# Designing a minibinder for a HutD/Ves family protein from Ruegeria atlantica

Target sequence: MKHVRTRTLEPILWKNGLGTTREIAQGSGEQGVIWRVSLADVEADGPFSTFQGMSRILTVVEGDGFDLVGPATPLNARFSDPLRFSGDLKLWCRLEAGPVRNFNVIYDPVQCAASVDCLTGEDTHKLQAGPNEVLCLFSVYKGCSIDGNRVEPTEAAILKDGNFTAIGFEDSITLMARLKNR

Starting binder sequence: MVARLRELLRRMQEARTEEEKLREFRAFVRLFEEVRARYDELSPEERAEFDRIFSEQHDFLNENGFGG

Co-folded model of the target and the binder:
Amino acid sequence: MKHVRTRTLEPILWKNGLGTTREIAQGSGEQGVIWRVSLADVEADGPFSTFQGMSRILTVVEGDGFDLVGPATPLNARFSDPLRFSGDLKLWCRLEAGPVRNFNVIYDPVQCAASVDCLTGEDTHKLQAGPNEVLCLFSVYKGCSIDGNRVEPTEAAILKDGNFTAIGFEDSITLMARLKNR
Amino acid sequence: MVARLRELLRRMQEARTEEEKLREFRAFVRLFEEVRARYDELSPEERAEFDRIFSEQHDFLNENGFGG
């Protein structure tokens, strides 16, 4: 397991000055990046990036959420509620009540399948990561334990090639991203 | 309001330095939010122009790395 302390990751300031991004992990193939997992801080309303040909799963992990507004029906991004949408959409971020931090999975759906599940409360999860699979667990609240290794809030664990036991704590919230190359 | 928004987009597209682009971007965002909040008050013709502006600004900002 790889333990990622996101506070030590280099924050990349957006050119527009409205937020930052920290990359947690990526997976690549012969033709480039297949998937990325990142943590973003959104400080103000404004345009939302496109990732043409990619799919996105976005989950709010801090703050009161935001809406993604475009010509069509708005998308609602809310705390601990994974939101799936096309990276081709042209969207405008409208914050509900101030800054938001979100967990992003951006992936090429031709080369990869992805999901994000929200694991809550005191429970035991037996997890398997196959040869073409990567699991990324991110502690939103109260932490978790993976094979006896503590993952604190805001930290992530990258799991590959094996079996793992993840244990939640009382009232804990942990996101589990699964990236499976085709 | 929509004609003014078109003018601000043009100024942002014509800005030459990163400092000028950021200044014009901020002005555009402020007016964009005002017009967007009143979208249902726009005429059909104004809504069509607003939607074109939305698409054009998004493409411009992405090409210049100004997206969030």

All structures and effects on binding described here are computed predictions, not measurements.

## Helix 2 and the C-terminal loop

Q: Binder E33, in helix 2, hydrogen-bonds to target W92 and lies against the like-charged D45. Does E33->S strengthen or weaken the predicted complex?

A: It does neither, and the parent sequence stays. Serine only grazes both residues, so relief from repulsion may offset the lost contacts.

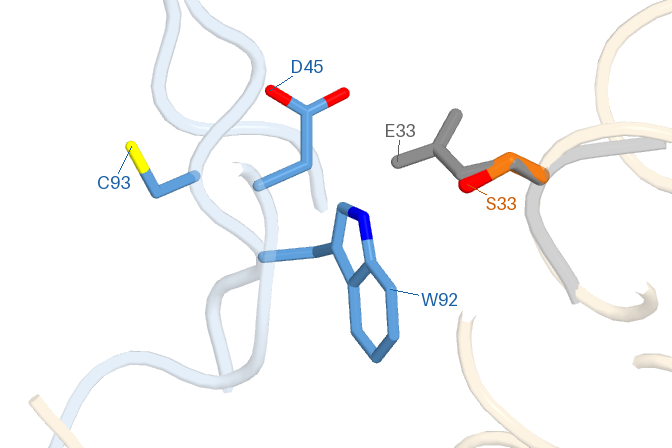
E33->S near target D45 and W92, with the old side chain gray, the new one orange and target residues blue. In every panel, a dashed line is a polar contact in that particular model; the discussion ignores those that don't recur across predictions.

Q: Binder G67, in the loop, brushes target W14, N16, P47 and S49. Should I expect G67->L to leave binding intact, or change it?

A: Expect a large change for the better; this variant becomes the parent sequence. Leucine rests on target P47 and S49, probably burying surface that glycine leaves open.

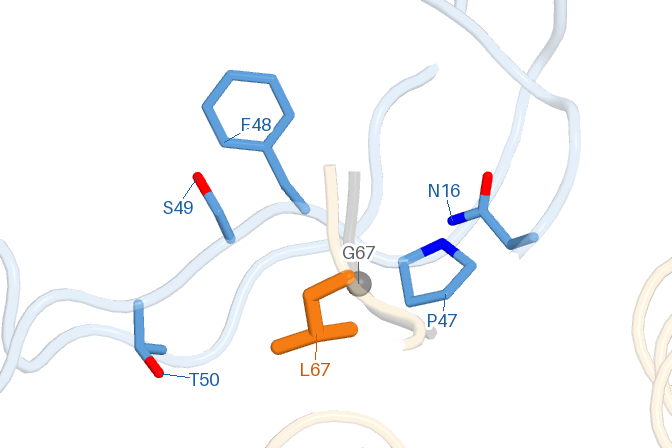
G67->L near target P47 and S49.

Q: Binder V29 touches target W92, L67 covers P47 and S49, and Q13 and D51 have no lasting contacts. Judge Q13->R, V29->K, D51->E and L67->Y together: does predicted binding drop?

A: Yes, sharply. Y67 trades target S49 for F48, K29 touches D45 and W92, E51 reaches P71, and R13 stays free. Tyrosine may fit poorly, or lysine may be too polar, but neither is tested alone.

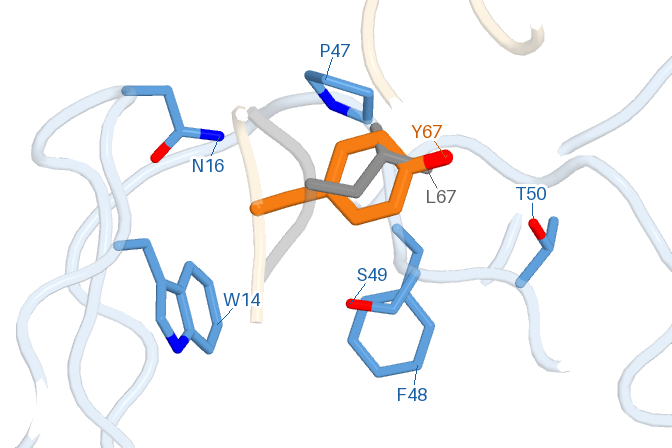
L67->Y near target P47, F48 and S49.

## The strands around target W92

Q: Binder R36 sits near the like-charged target R94, while F54, in helix 3, contacts P71, K90, L91 and W92. Do R36->N and F54->W strengthen or weaken the modelled complex?

A: They weaken it. N36 grazes target V69. W54 gains V69, G70 and a hydrogen bond to the K90 backbone but leaves L91, suggesting that the larger ring sits less well.

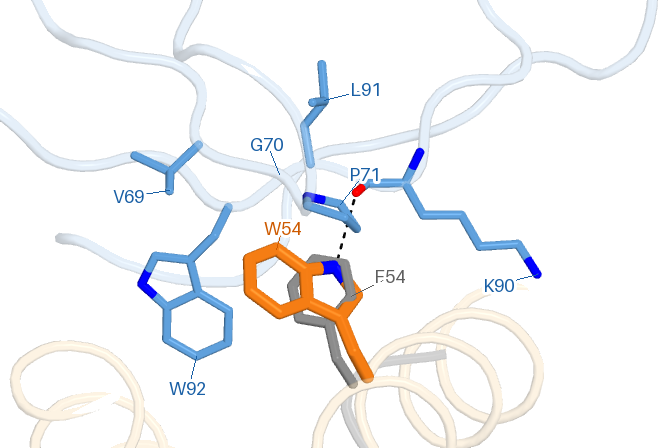
F54->W near target V69, K90, L91 and W92.

Q: Binder E18 skims target K15, R36 neighbors R94, and K21 and R47 make no steady contact. Should I expect E18->D, K21->R, R36->L and R47->Q to change binding?

A: Yes, expect it to improve; all four enter the parent sequence. D18 forms a salt bridge with target K15, L36 lightly meets V69, W92 and R94, and R21 and Q47 remain free. The new charge pair and the lost repulsion could both contribute.

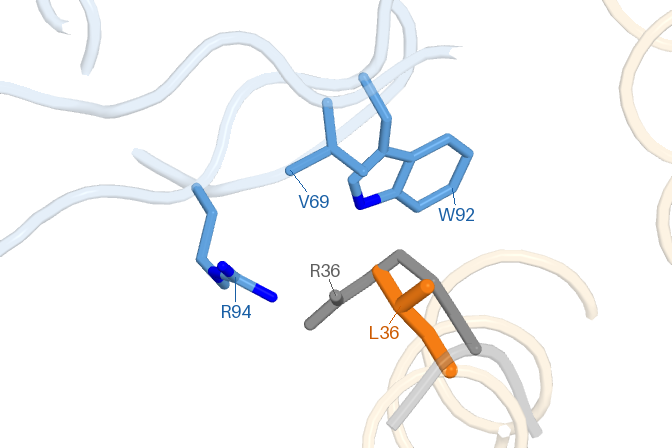
R36->L near target V69, W92 and R94.

Q: Binder E33 contacts target D45 and W92, and D59 forms a salt bridge with K90. Judge E33->M with D59->Y: does predicted binding drop?

A: Yes, steeply. M33 keeps only target D45, Y59 finds no partner, and binder F54 and S55 also lose K90. Since serine was tolerated at 33, the broken salt bridge is the likelier cause.

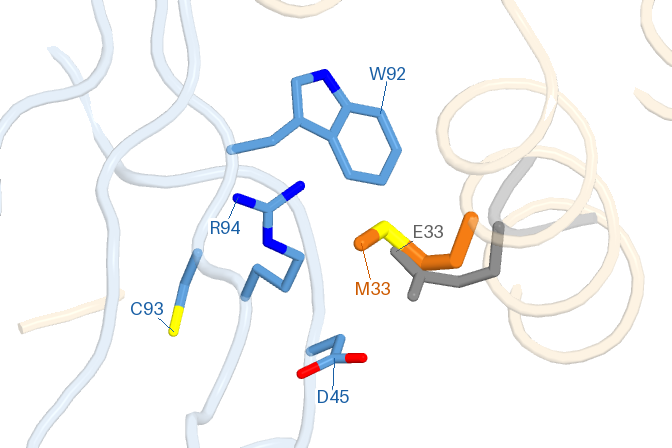
E33->M near target D45 and W92.

## The target loops around N16 and P47

Q: Binder V29 lies on target W92, and F66 lies along K15 and N16. Do V29->F and F66->L strengthen or weaken the predicted complex?

A: They weaken it greatly. L66 preserves the old contacts and F29 adds target L18, G46 and P47, but binder F28 leaves W92 and N62 loses its hydrogen bond to T50. The added bulk at 29 may displace the binder.

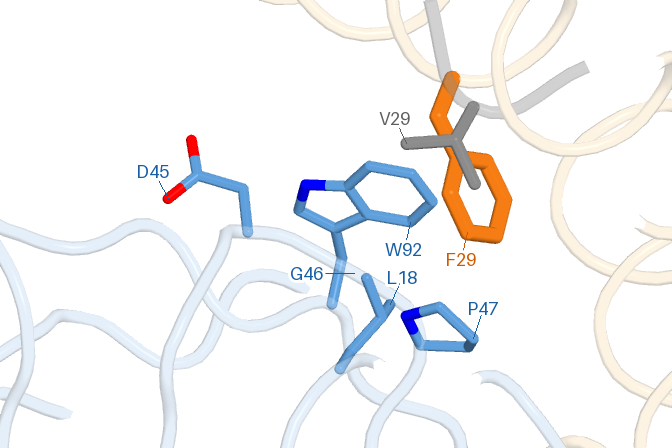
V29->F near target L18, P47 and W92.

Q: Binder N62 hydrogen-bonds to target T50, while F66 covers K15 and N16 and bonds to N16 through its backbone. Should I expect N62->D and F66->Y to leave binding intact?

A: Expect a change for the better, and both join the parent sequence. D62 retains target T50, while Y66 keeps its contacts and adds a backbone-to-backbone hydrogen bond with N16. That may steady the loop, though aspartate could also be a better acceptor for T50.

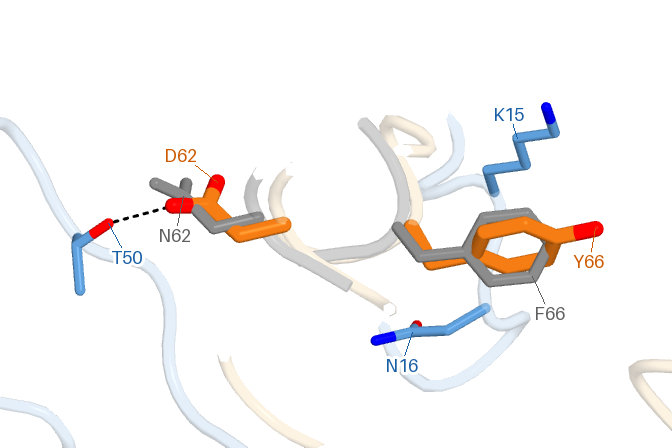
F66->Y and N62->D near target K15, N16 and T50.

## The hydrophobic center

Q: Binder F25 covers target N16, L18 and P47, F32 touches W92, L36 touches V69, and F54 spans K90, L91 and W92. Judge F25->I, F32->W, L36->W and F54->G together: does predicted binding drop?

A: Yes, drastically. No reliable binding arrangement emerges, so new contacts cannot be read. Removing two rings while adding two bulky ones plausibly spoils the fit.

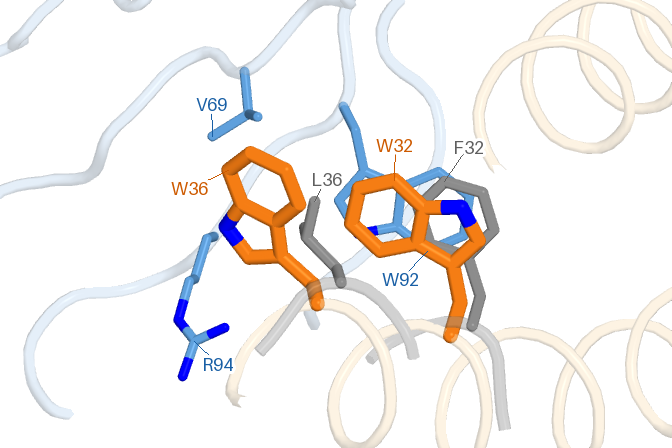
L36->W and F32->W, shown with target V69, W92 and R94.

Q: Binder F32 rests against target W92, and D59 pairs with K90. Do F32->S and D59->Q strengthen or weaken the computed complex?

A: They weaken it considerably. S32 still reaches target W92, but offers little nonpolar surface, and neutral Q59 hardly meets K90. Either loss could be responsible.

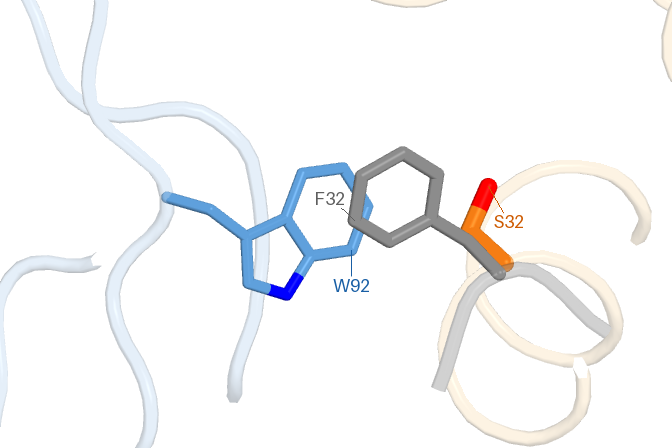
F32->S near target W92.

## The rim near target K15 and T50

Q: Binder D18 pairs with target K15, L22 touches N16, Q57 grazes P47 and W92, and D62 bonds to T50. Should I expect D18->S, L22->V, Q57->G and D62->E to change binding?

A: Yes, expect it to be much worse. E62 holds target T50, but binder H58 slips off it, and S18, V22 and G57 all lose touch with the target. These losses probably add up, and glycine may also loosen helix 3.

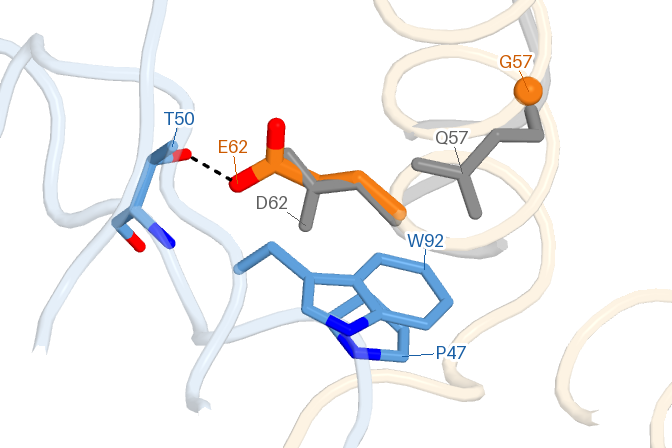
D62->E and Q57->G near target P47, T50 and W92.

Q: Binder D59 pairs with target K90, and N64 skims K15. Judge D59->R with N64->W: does predicted binding drop?

A: Yes, heavily. R59 loses target K90, which now carries the same charge. W64 settles on K15 and N16, while binder D18 and Y66 both lose K15. The loss of both salt bridges likely outweighs the new packing.

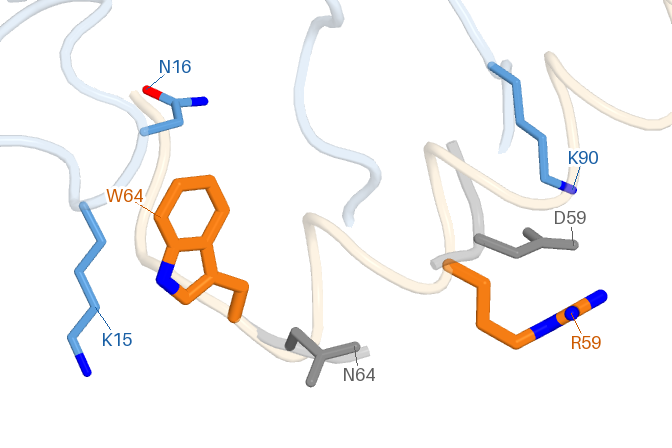
N64->W and D59->R near target K15, N16 and K90.

## Nonpolar contacts from both helices and the loop

Q: Binder L22 touches target N16, and F32 touches W92. Do L22->M and F32->Y strengthen or weaken the predicted complex?

A: They weaken it. Both new side chains keep the same partners, so the contacts do not explain the decline.

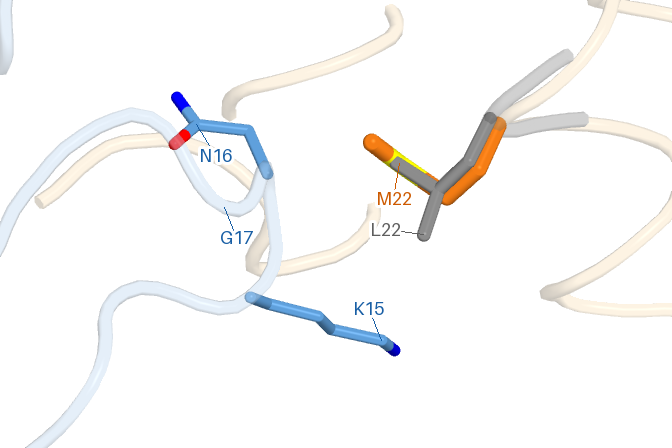
L22->M near target N16.

Q: Binder L67 lies on target P47 and S49. Should I expect L67->I to leave binding intact, or change it?

A: Expect a large change for the worse. Isoleucine keeps both contacts and adds target F48, so lost contacts are not the explanation. Branching next to the backbone may suit this loop less well than leucine's shape does.

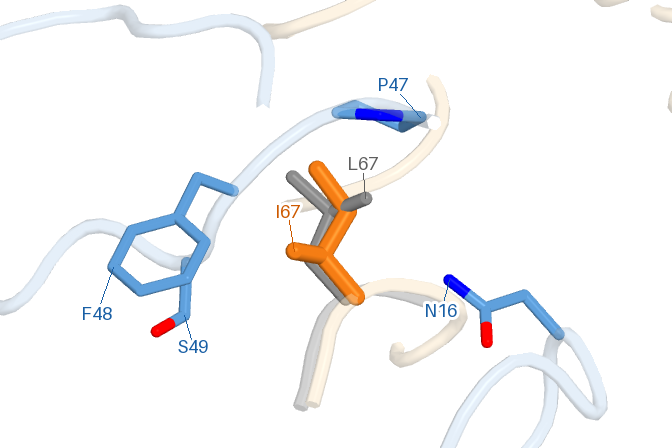
L67->I near target P47, F48 and S49.

Q: Binder D18 pairs with target K15, F32 touches W92, L36 touches V69, and S55 hydrogen-bonds to K90. Judge D18->G, F32->A, L36->I and S55->D together: does predicted binding drop?

A: Yes, sharply. G18 loses the salt bridge, A32 offers target W92 only a methyl group, I36 shifts to W92, and D55 barely reaches K90 despite its opposite charge. Several of these changes may share the blame.

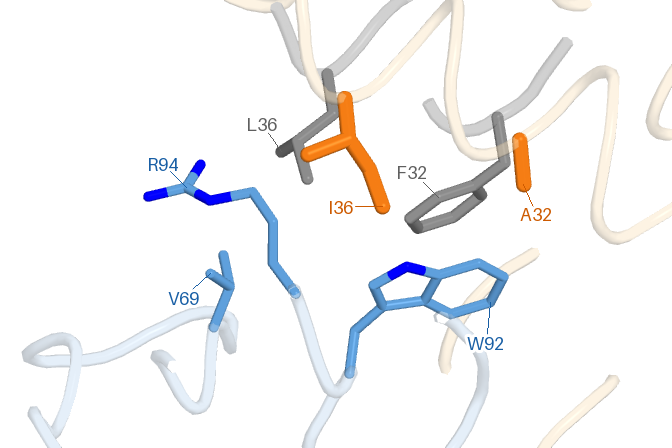
L36->I and F32->A near target V69 and W92.

Q: Binder V29 touches target W92, F54 spans K90, L91 and W92, Q57 brushes P47 and W92, and G68 brushes W14 and S49. Do V29->M, F54->M, Q57->V and G68->L strengthen or weaken the modelled complex?

A: They weaken it greatly. M29 adds target L18 and L68 meets W14, but M54 trades K90 for G70 and V57 loses contact. The flexible methionines may fit less snugly, though no single cause is isolated.

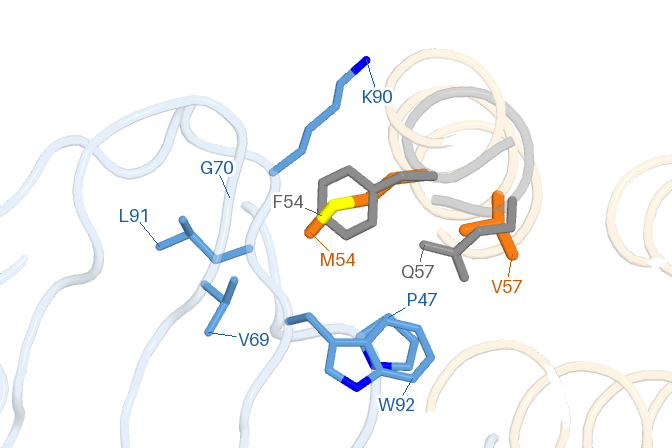
F54->M and Q57->V near target P47, K90, L91 and W92.

## What the target wants

The best design carries E18->D, K21->R, R36->L, R47->Q, N62->D, F66->Y and G67->L, and is predicted to bind far better than the starting binder.

Its sequence: MVARLRELLRRMQEARTDEERLREFRAFVRLFEEVLARYDELSPEEQAEFDRIFSEQHDFLDENGYLG

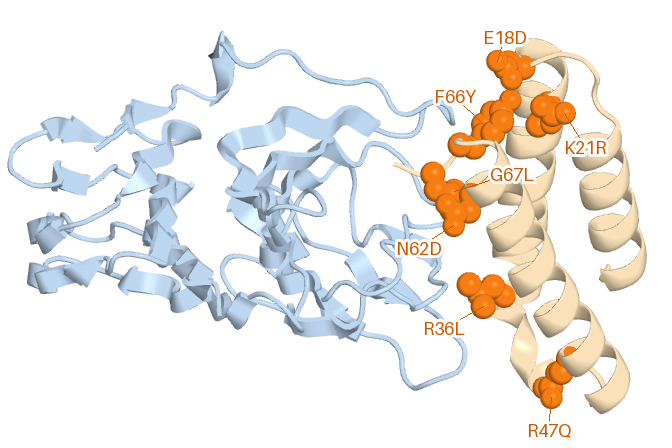
The whole final complex, with the target pale blue, the binder pale orange and side chains that differ from the start as orange spheres.

The predictions favor a nonpolar center, with binder F28, V29, F32 and F54 around target W92, F25 on P47 and L36 on V69. In the binder's loop they favor leucine at 67, the only gain traced to a single substitution, and Y66 along target K15 and N16.

At the rim, the favored design pairs binder D18 with target K15 and D59 with K90, and places hydrogen bonds from binder S55, H58 and D62 to target K90, the F48 backbone and T50, respectively. Binder position 33 tolerates serine.

The predictions argue against isoleucine at binder position 67. With less certainty, because these substitutions came in groups, they also disfavor enlarging V29, replacing F32 or F54, and giving up either salt bridge.